Side-chain substitutions in a minibinder against CheW

The target is the bacterial purine-binding chemotaxis protein CheW: MSDLHVVLKVADTEYVISAADVLHMESFAGATRVPGARSYVGGLVQIRGRVVPVVDLRVRFGLPSAEPTLDSRVIVVQRGGRTVGLLVDSAREVVNIAEGELRPPPEVMAEESAGFVRAVAKLGERLVMLVDVGRIIGEEQDHGI

The starting minibinder is: MTLRERVLEGFRRRYPEYAGQIEAFADSLGIPEDDSEETRRLLRAFARIALPLIRLAIRARRQ

Here is the predicted structure of the unmutated complex.
């Protein structure tokens, strides 16, 4: 099991994704909108010759969307045969977090958050939240795009 | 009142239905009761994760 995690930011909050779910990361150069897509799907991007749907994590987390910056990144993840890009405000760091360093969020809040946050870890004086990629990309519901 | 108590009181005032969970969360993360600069930075980080958790919980309940 890999203990490596990619650190990302959405607004003022740091999250982590297990490196095992990540194929690669790209700068964001804009997306092509898809009429009728789910509200949290920001469009399609071409990455290394592939067309990949993009989930805007600000929108997925219920925040207003923001204009991308030079720091914006698309984290390309793969789960269950699906390849999806996660648009984040930045992603510059990979850290090692052992399973013993992960703490559960409060049980009621974890259930009510639709399962997006699976754990919290302390990195010195920083706190980061481990996200569930499958819940983020909606693999268990339907494939509305 | 310690820095930790001030932060938790702020959450209790604004989000009373989550106050017990937020306090238990601070306990589980080992947030100290002192007023050191290290604790101040940790409490700032704590607020930055606790607010999104509350927001996600409120949003999920409304759907």
């Amino acid at each position: 099991m890999s203990d490596l995690h990619v650190v990302l930011k959405v607004a003022d909050t740091e999250y982590v994704i297990s490196a095992a779910d990540v194929l690669h990361m790209e700068s964001f150069a804009g997306a092509t909108r898809v009429p009728g897509a789910r509200s949290y799907v920001g469009g399609l991007v071409q990455i290394r010759g592939r067309v990949v749907p993009v989930v805007d994590l600000r929108v997925r987390f219920g925040l207003p969307s923001a204009e991308p910056t030079l720091d914006s990144r698309v984290i390309v993840v793969q789960r269950g045969g699906r390849t999806v890009g996660l648009l984040v405000d930045s992603a510059r760091e990979v850290v090692n977090i052992a399973e013993g360093e992960l703490r559960p969020p409060p049980e009621v809040m974890a259930e009510e958050s639709a399962g997006f946050v699976r754990a919290v870890a302390k990195l010195g004086e920083r706190l980061v939240m481990l996200v569930d990629v499958g819940r983020i990309i909606g693999e268990e519901q339907d494939h509305g795009i | 009142m310690t820095l930790r108590e001030r932060v938790l009181e702020g959450f209790r005032r604004r989000y009373p239905e989550y106050a017990g969970q937020i306090e238990a969360f601070a306990d589980s993360l080992g947030i100290p009761e002192d007023d050191s600069e290290e604790t101040r930075r940790l409490l700032r980080a704590f607020a930055r994760i606790a607010l999104p958790l509350i927001r996600l919980a409120i949003r999920a309940r409304r759907q």

All structures and binding effects described here are computed predictions rather than measurements.

1. With isoleucine in place of Arg48, glycine in place of Ala50 and tyrosine in place of Arg59, the binder's predicted affinity falls sharply. In the parent, the best design so far, these arginines hydrogen-bond with target Thr13 and Arg60 respectively, while Ala50 makes no steady contact. The variant cannot be placed reliably. Glycine may destabilize the binder's third helix, but its effect is not isolated.

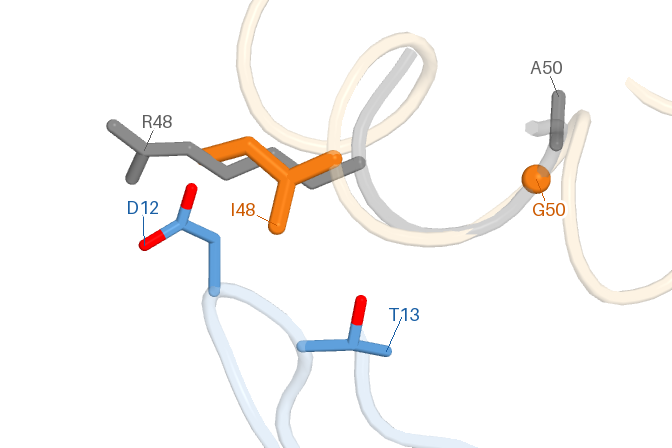
Isoleucine in place of Arg48 and glycine in place of Ala50, overlaid on the parent's pose, with old side chains gray, new ones orange and target Asp12 and Thr13 blue. These views use one predicted model apiece and draw its polar contacts as dashes; the text counts only contacts that most of the models share.

2. Aspartate in place of Gly30, threonine in place of Ile49 and glutamine in place of Arg59 leave predicted affinity about level. Ile49 rests against target Val120, Leu127 and Met129, whereas threonine reaches only Met129. Gln59 gives up the bond to target Arg60, and loop position 30 stays peripheral. The contacts do not explain why these losses are tolerated. The parent stays.

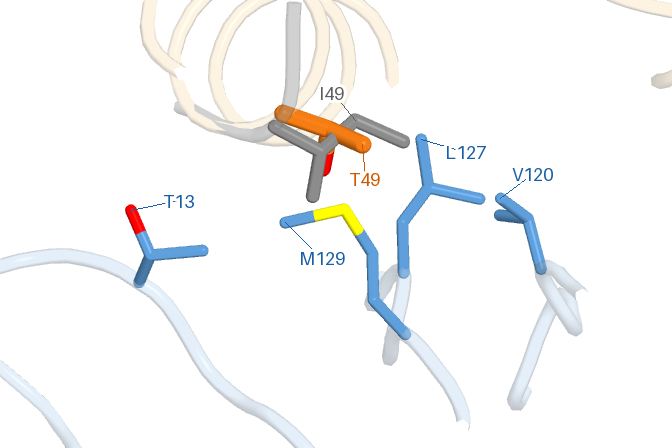
Threonine in place of Ile49, near target Val120, Leu127 and Met129.

3. Lysine in place of Phe25, glutamate in place of Phe46 and leucine in place of Ala57 are predicted to diminish binding greatly. Phe25, in the second helix, covers target Pro106 and Val120; the other two only graze CheW. No dependable complex emerges, plausibly because charged groups are costly to bury where aromatic rings sat.

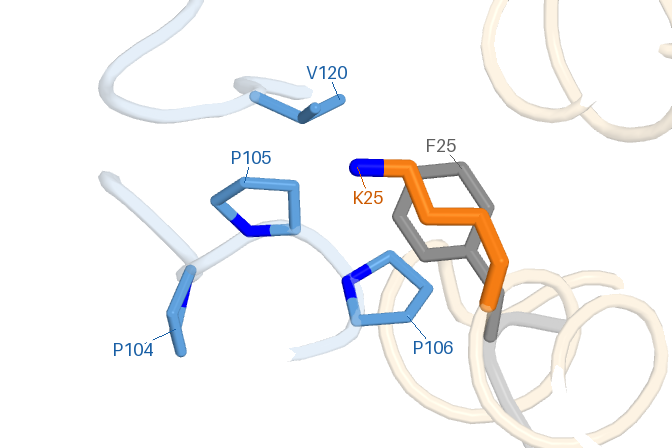
Lysine in place of Phe25, overlaid on the parent's pose beside target Pro106 and Val120.

4. Tyrosine goes in place of Arg61, and predicted affinity falls. Arginine lies against target Glu112, while tyrosine merely brushes target Glu111. Binder Tyr18 also loses its contacts with target Met109 and Glu112. A positive side chain probably suits this acidic patch better.

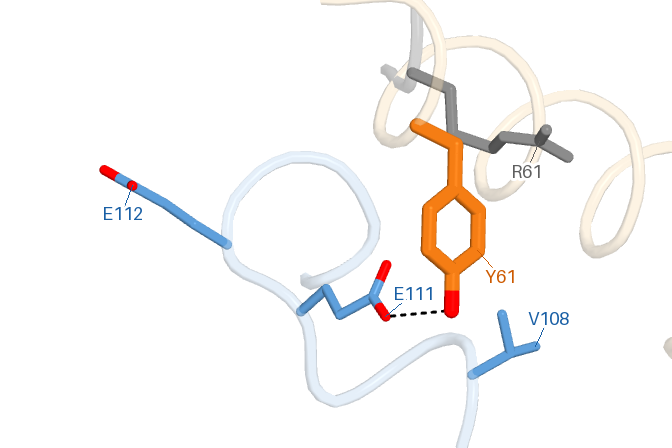
Tyrosine in place of Arg61, near target Glu111 and Glu112.

5. Tryptophan in place of Phe46 makes predicted affinity fall steeply. Phe46 hardly reaches target Leu127, yet the variant has no convincing bound arrangement. The larger ring may crowd the interface or the binder's own core, so light contact need not mean spare room.

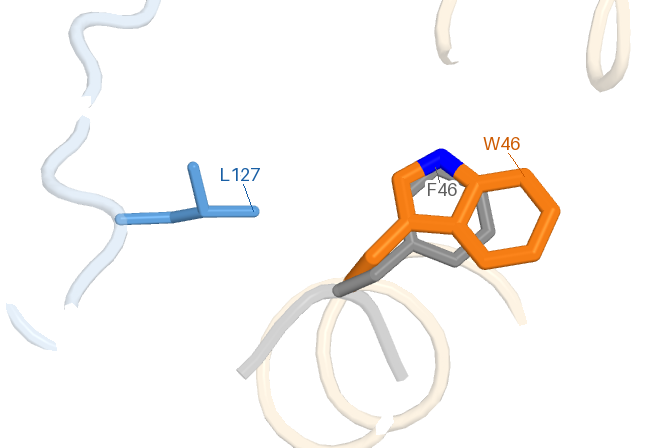
Tryptophan in place of Phe46, beside target Leu127.

6. This step puts glutamine in place of both Glu38 and Leu42, and histidine in place of Ala57; predicted affinity falls markedly. In the parent, Glu38 sits near like-charged target Glu125, and Leu42 nestles among target Lys122, Glu125 and Leu127. The variant's placement is uncertain. Lost hydrophobic packing or crowding by histidine could outweigh any relief of repulsion.

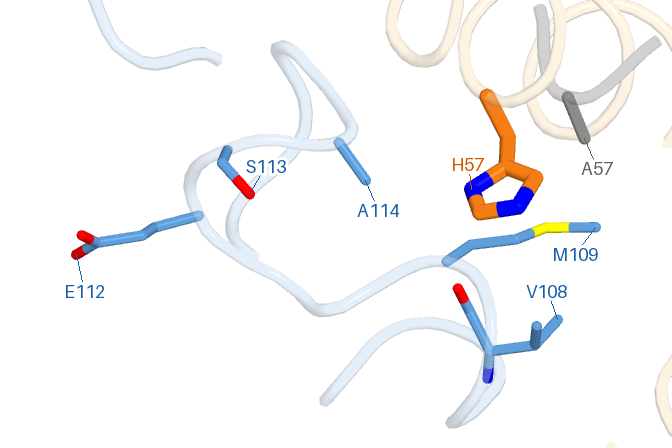
Histidine in place of Ala57, near target Met109, Glu112 and Ser113.

7. Valine in place of Ile49 is predicted to boost binding. Valine keeps the same partners, target Val120, Leu127 and Met129, while binder Leu56 loses target Phe116. No new contact explains the gain, though a slightly smaller hydrophobic residue may seat the helix better on the target's strands. This variant becomes the parent.

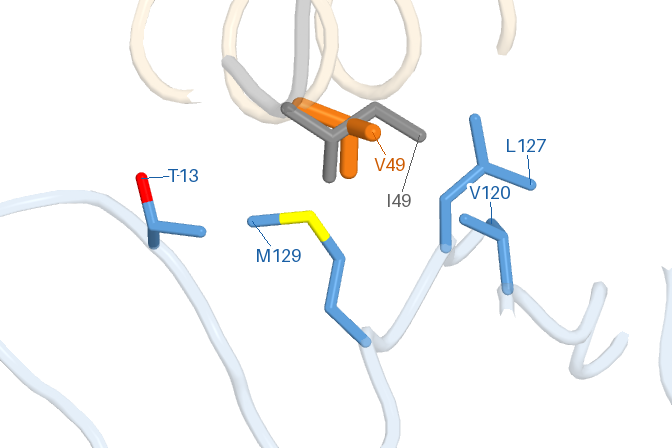
Valine in place of Ile49, with target Val120, Leu127 and Met129.

8. With lysine in place of Leu42, serine in place of Ala45 and glutamate in place of Arg61, predicted affinity falls sharply. There is no trustworthy complex to inspect, but the parent suggests repulsion: Leu42 touches target Lys122, and Arg61 forms a salt bridge with target Glu112. Both substitutions would pair like charges. Serine's effect, beside target Arg126 and Leu127, cannot be separated.

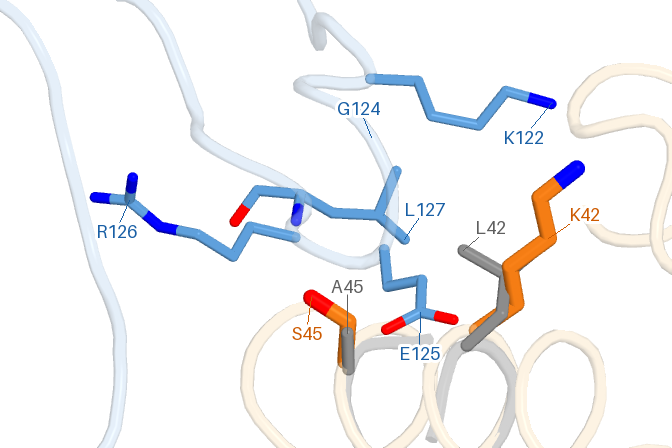
Lysine in place of Leu42 and serine in place of Ala45, overlaid on the parent's pose near target Lys122, Glu125 and Leu127.

9. Glutamine in place of Ser28, serine in place of Ala45 and methionine in place of Leu56 are together predicted to boost binding. Gln28 reaches farther than serine, lying along target Arg103 and hydrogen-bonding to the backbone of target Pro104. Ser45 adds a bond to the backbone of target Leu127, and Met56 keeps leucine's contacts with target Phe61 and Ser113. The new bonds may help, although binder Arg61 loses its salt bridge. All three substitutions carry forward, suggesting serine was not the main problem in step 8.

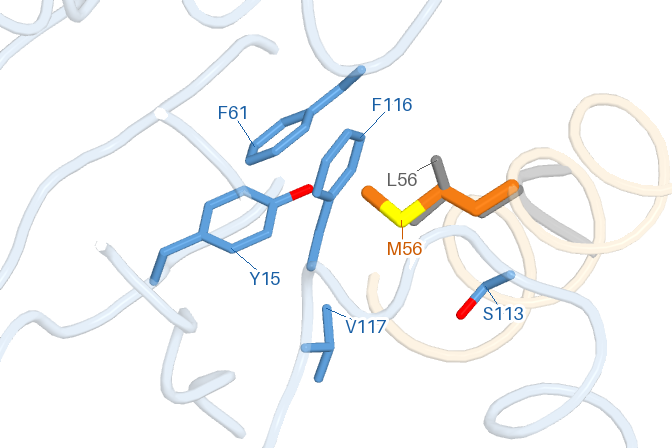
Methionine in place of Leu56, near target Phe61, Ser113 and Val117.

10. Proline goes in place of Gln21, threonine in place of Glu33 and glutamine in place of Pro52, and predicted affinity rises. Pro21 still touches target Val108 but forfeits glutamine's hydrogen bonds; loop position 33 has no steady contact either way. Gln52 trades contact with target Thr13 for a bond to the backbone of target Phe61, and binder Arg48 gains a salt bridge with target Asp12. Removing a mid-helix proline may also steady the third helix. The parent takes all three substitutions.

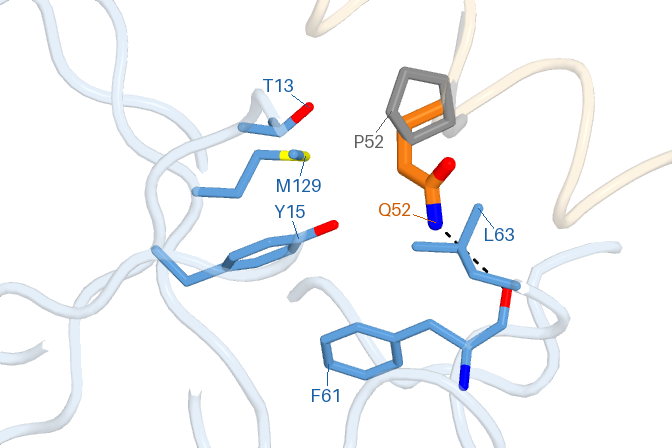
Glutamine in place of Pro52, near target Thr13, Phe61 and Met129.

11. Isoleucine in place of Gln28, with tryptophan in place of both Ser45 and Arg59, is predicted to diminish binding severely. Ile28 keeps contact with target Arg103, and Trp45 extends to target Glu14. However, hydrogen bonds to the target backbone at Leu127, Arg60 and Phe61 vanish, as does the bridge to target Asp12. The bulky rings may displace the helix from its polar partners.

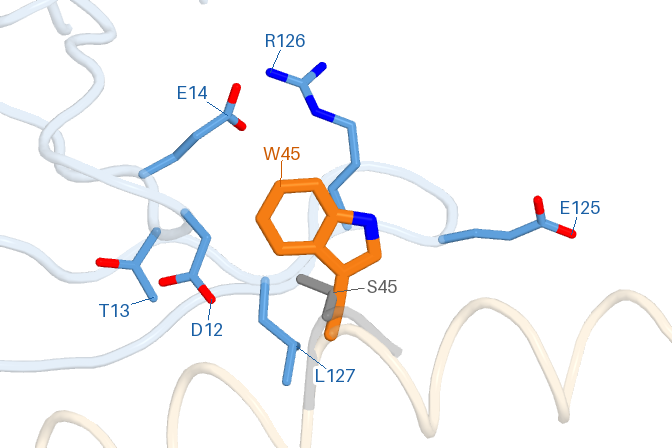
Tryptophan in place of Ser45, near target Glu14, Arg126 and Leu127.

12. With leucine in place of Tyr18, alanine in place of Val49 and isoleucine in place of Leu53, predicted affinity falls. Leu18 lacks tyrosine's hydrogen bond to target Glu112 and its contact with target Met109. Ala49 keeps valine's partners with less bulk, and Ile53 no longer reaches target Val117. Looser hydrophobic packing is a plausible shared cause.

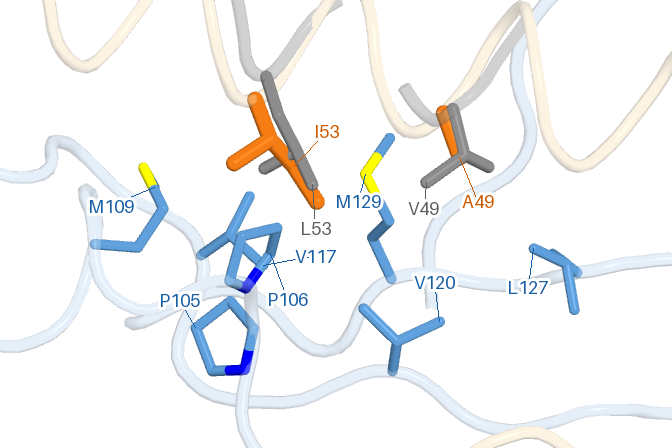
Isoleucine in place of Leu53 and alanine in place of Val49, near target Met109, Val117, Leu127 and Met129.

13. Leucine in place of Phe25, aspartate in place of Gln28 and alanine in place of Ser45 make little difference to predicted affinity. Leu25 retains only target Pro106, and Ala45 touches target Leu127 without a hydrogen bond. Asp28 might compensate through attraction to target Arg103, though no salt bridge appears. The parent is kept.

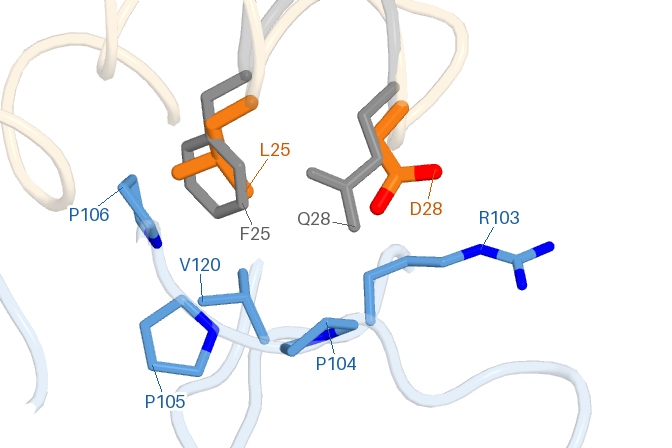
Leucine in place of Phe25 and aspartate in place of Gln28, near target Arg103, Pro106 and Val120.

14. This step puts valine in place of Gln28, arginine in place of Glu38 and phenylalanine in place of Met56; predicted affinity holds roughly steady. Val28 still meets target Arg103, Arg38 turns a like-charge pairing with target Glu125 into a salt bridge, and Phe56 exchanges target Ser113 for Phe116. Binder Gln52 loses its hydrogen bond, perhaps offsetting any benefit. None is carried forward.

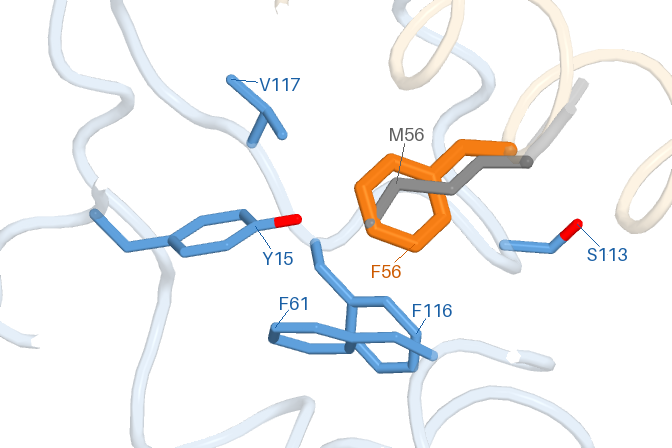
Phenylalanine in place of Met56, near target Phe61, Phe116 and Val117.

15. Leucine in place of Arg59 leaves predicted binding essentially unchanged. Arginine bonds to the backbone of target Arg60 and rests on target Gly62, whereas leucine only skims that loop. The bond apparently contributes little, and the parent stands.

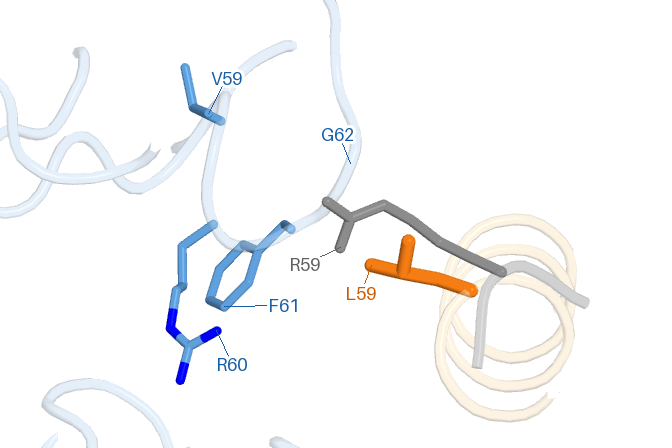
Leucine in place of Arg59, near target Arg60, Phe61 and Gly62.

16. Glutamine in place of Arg41, phenylalanine in place of Val49 and leucine in place of Ala60 are predicted to diminish binding. Gln41 loses the salt bridge to target Glu125. Phe49 adds target Val120 and Leu60 reaches target Phe61 and Phe116, but binder Gln28 and Leu29 lose target Arg103. The added bulk may shift the second helix away.

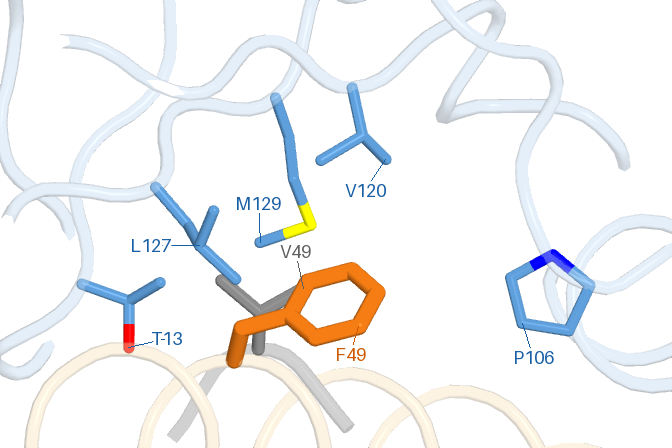
Phenylalanine in place of Val49, near target Val120, Leu127 and Met129.

The best design comes from step 10, includes the substitutions of steps 7 and 9, and has far higher predicted affinity than the start: MTLRERVLEGFRRRYPEYAGPIEAFADQLGIPTDDSEETRRLLRSFARVALQLIRMAIRARRQ

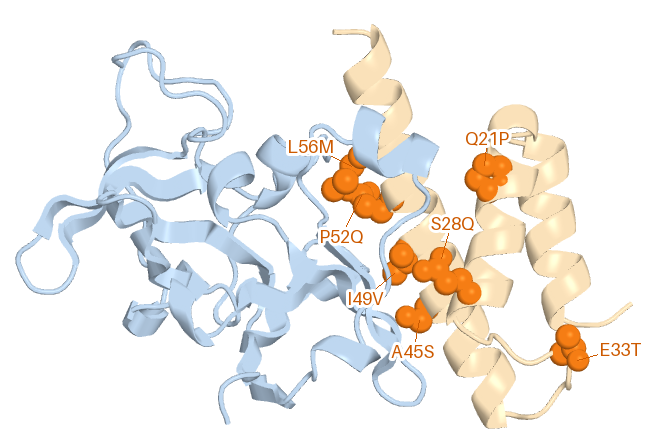
The final complex, with CheW pale blue, the binder pale orange and side chains that differ from the start as orange spheres.

Against CheW, the predictions favor a closely fitted hydrophobic center. Binder Phe25 covers target Pro105, Pro106 and Val120; binder Leu42, Phe46 and Val49 gather around target Leu127; and binder Tyr18 and Leu53 meet target Met109. Valine at 49 is the only gain isolated by a single substitution.

Around that center, they favor binder arginines at 41, 48 and 61 facing target Glu125, Asp12 and Glu112. Binder Gln28, Ser45, Gln52 and Met56 belong to favorable combinations, although their separate contributions are unresolved, and positions 28, 56 and 59 tolerate some alternatives. The predictions argue against tryptophan at binder position 46 and tyrosine at 61. Less certainly, because the substitutions come in groups, they also disfavor charges at 25, 42 and 46, large rings at 45 and 49, and glycine at 50.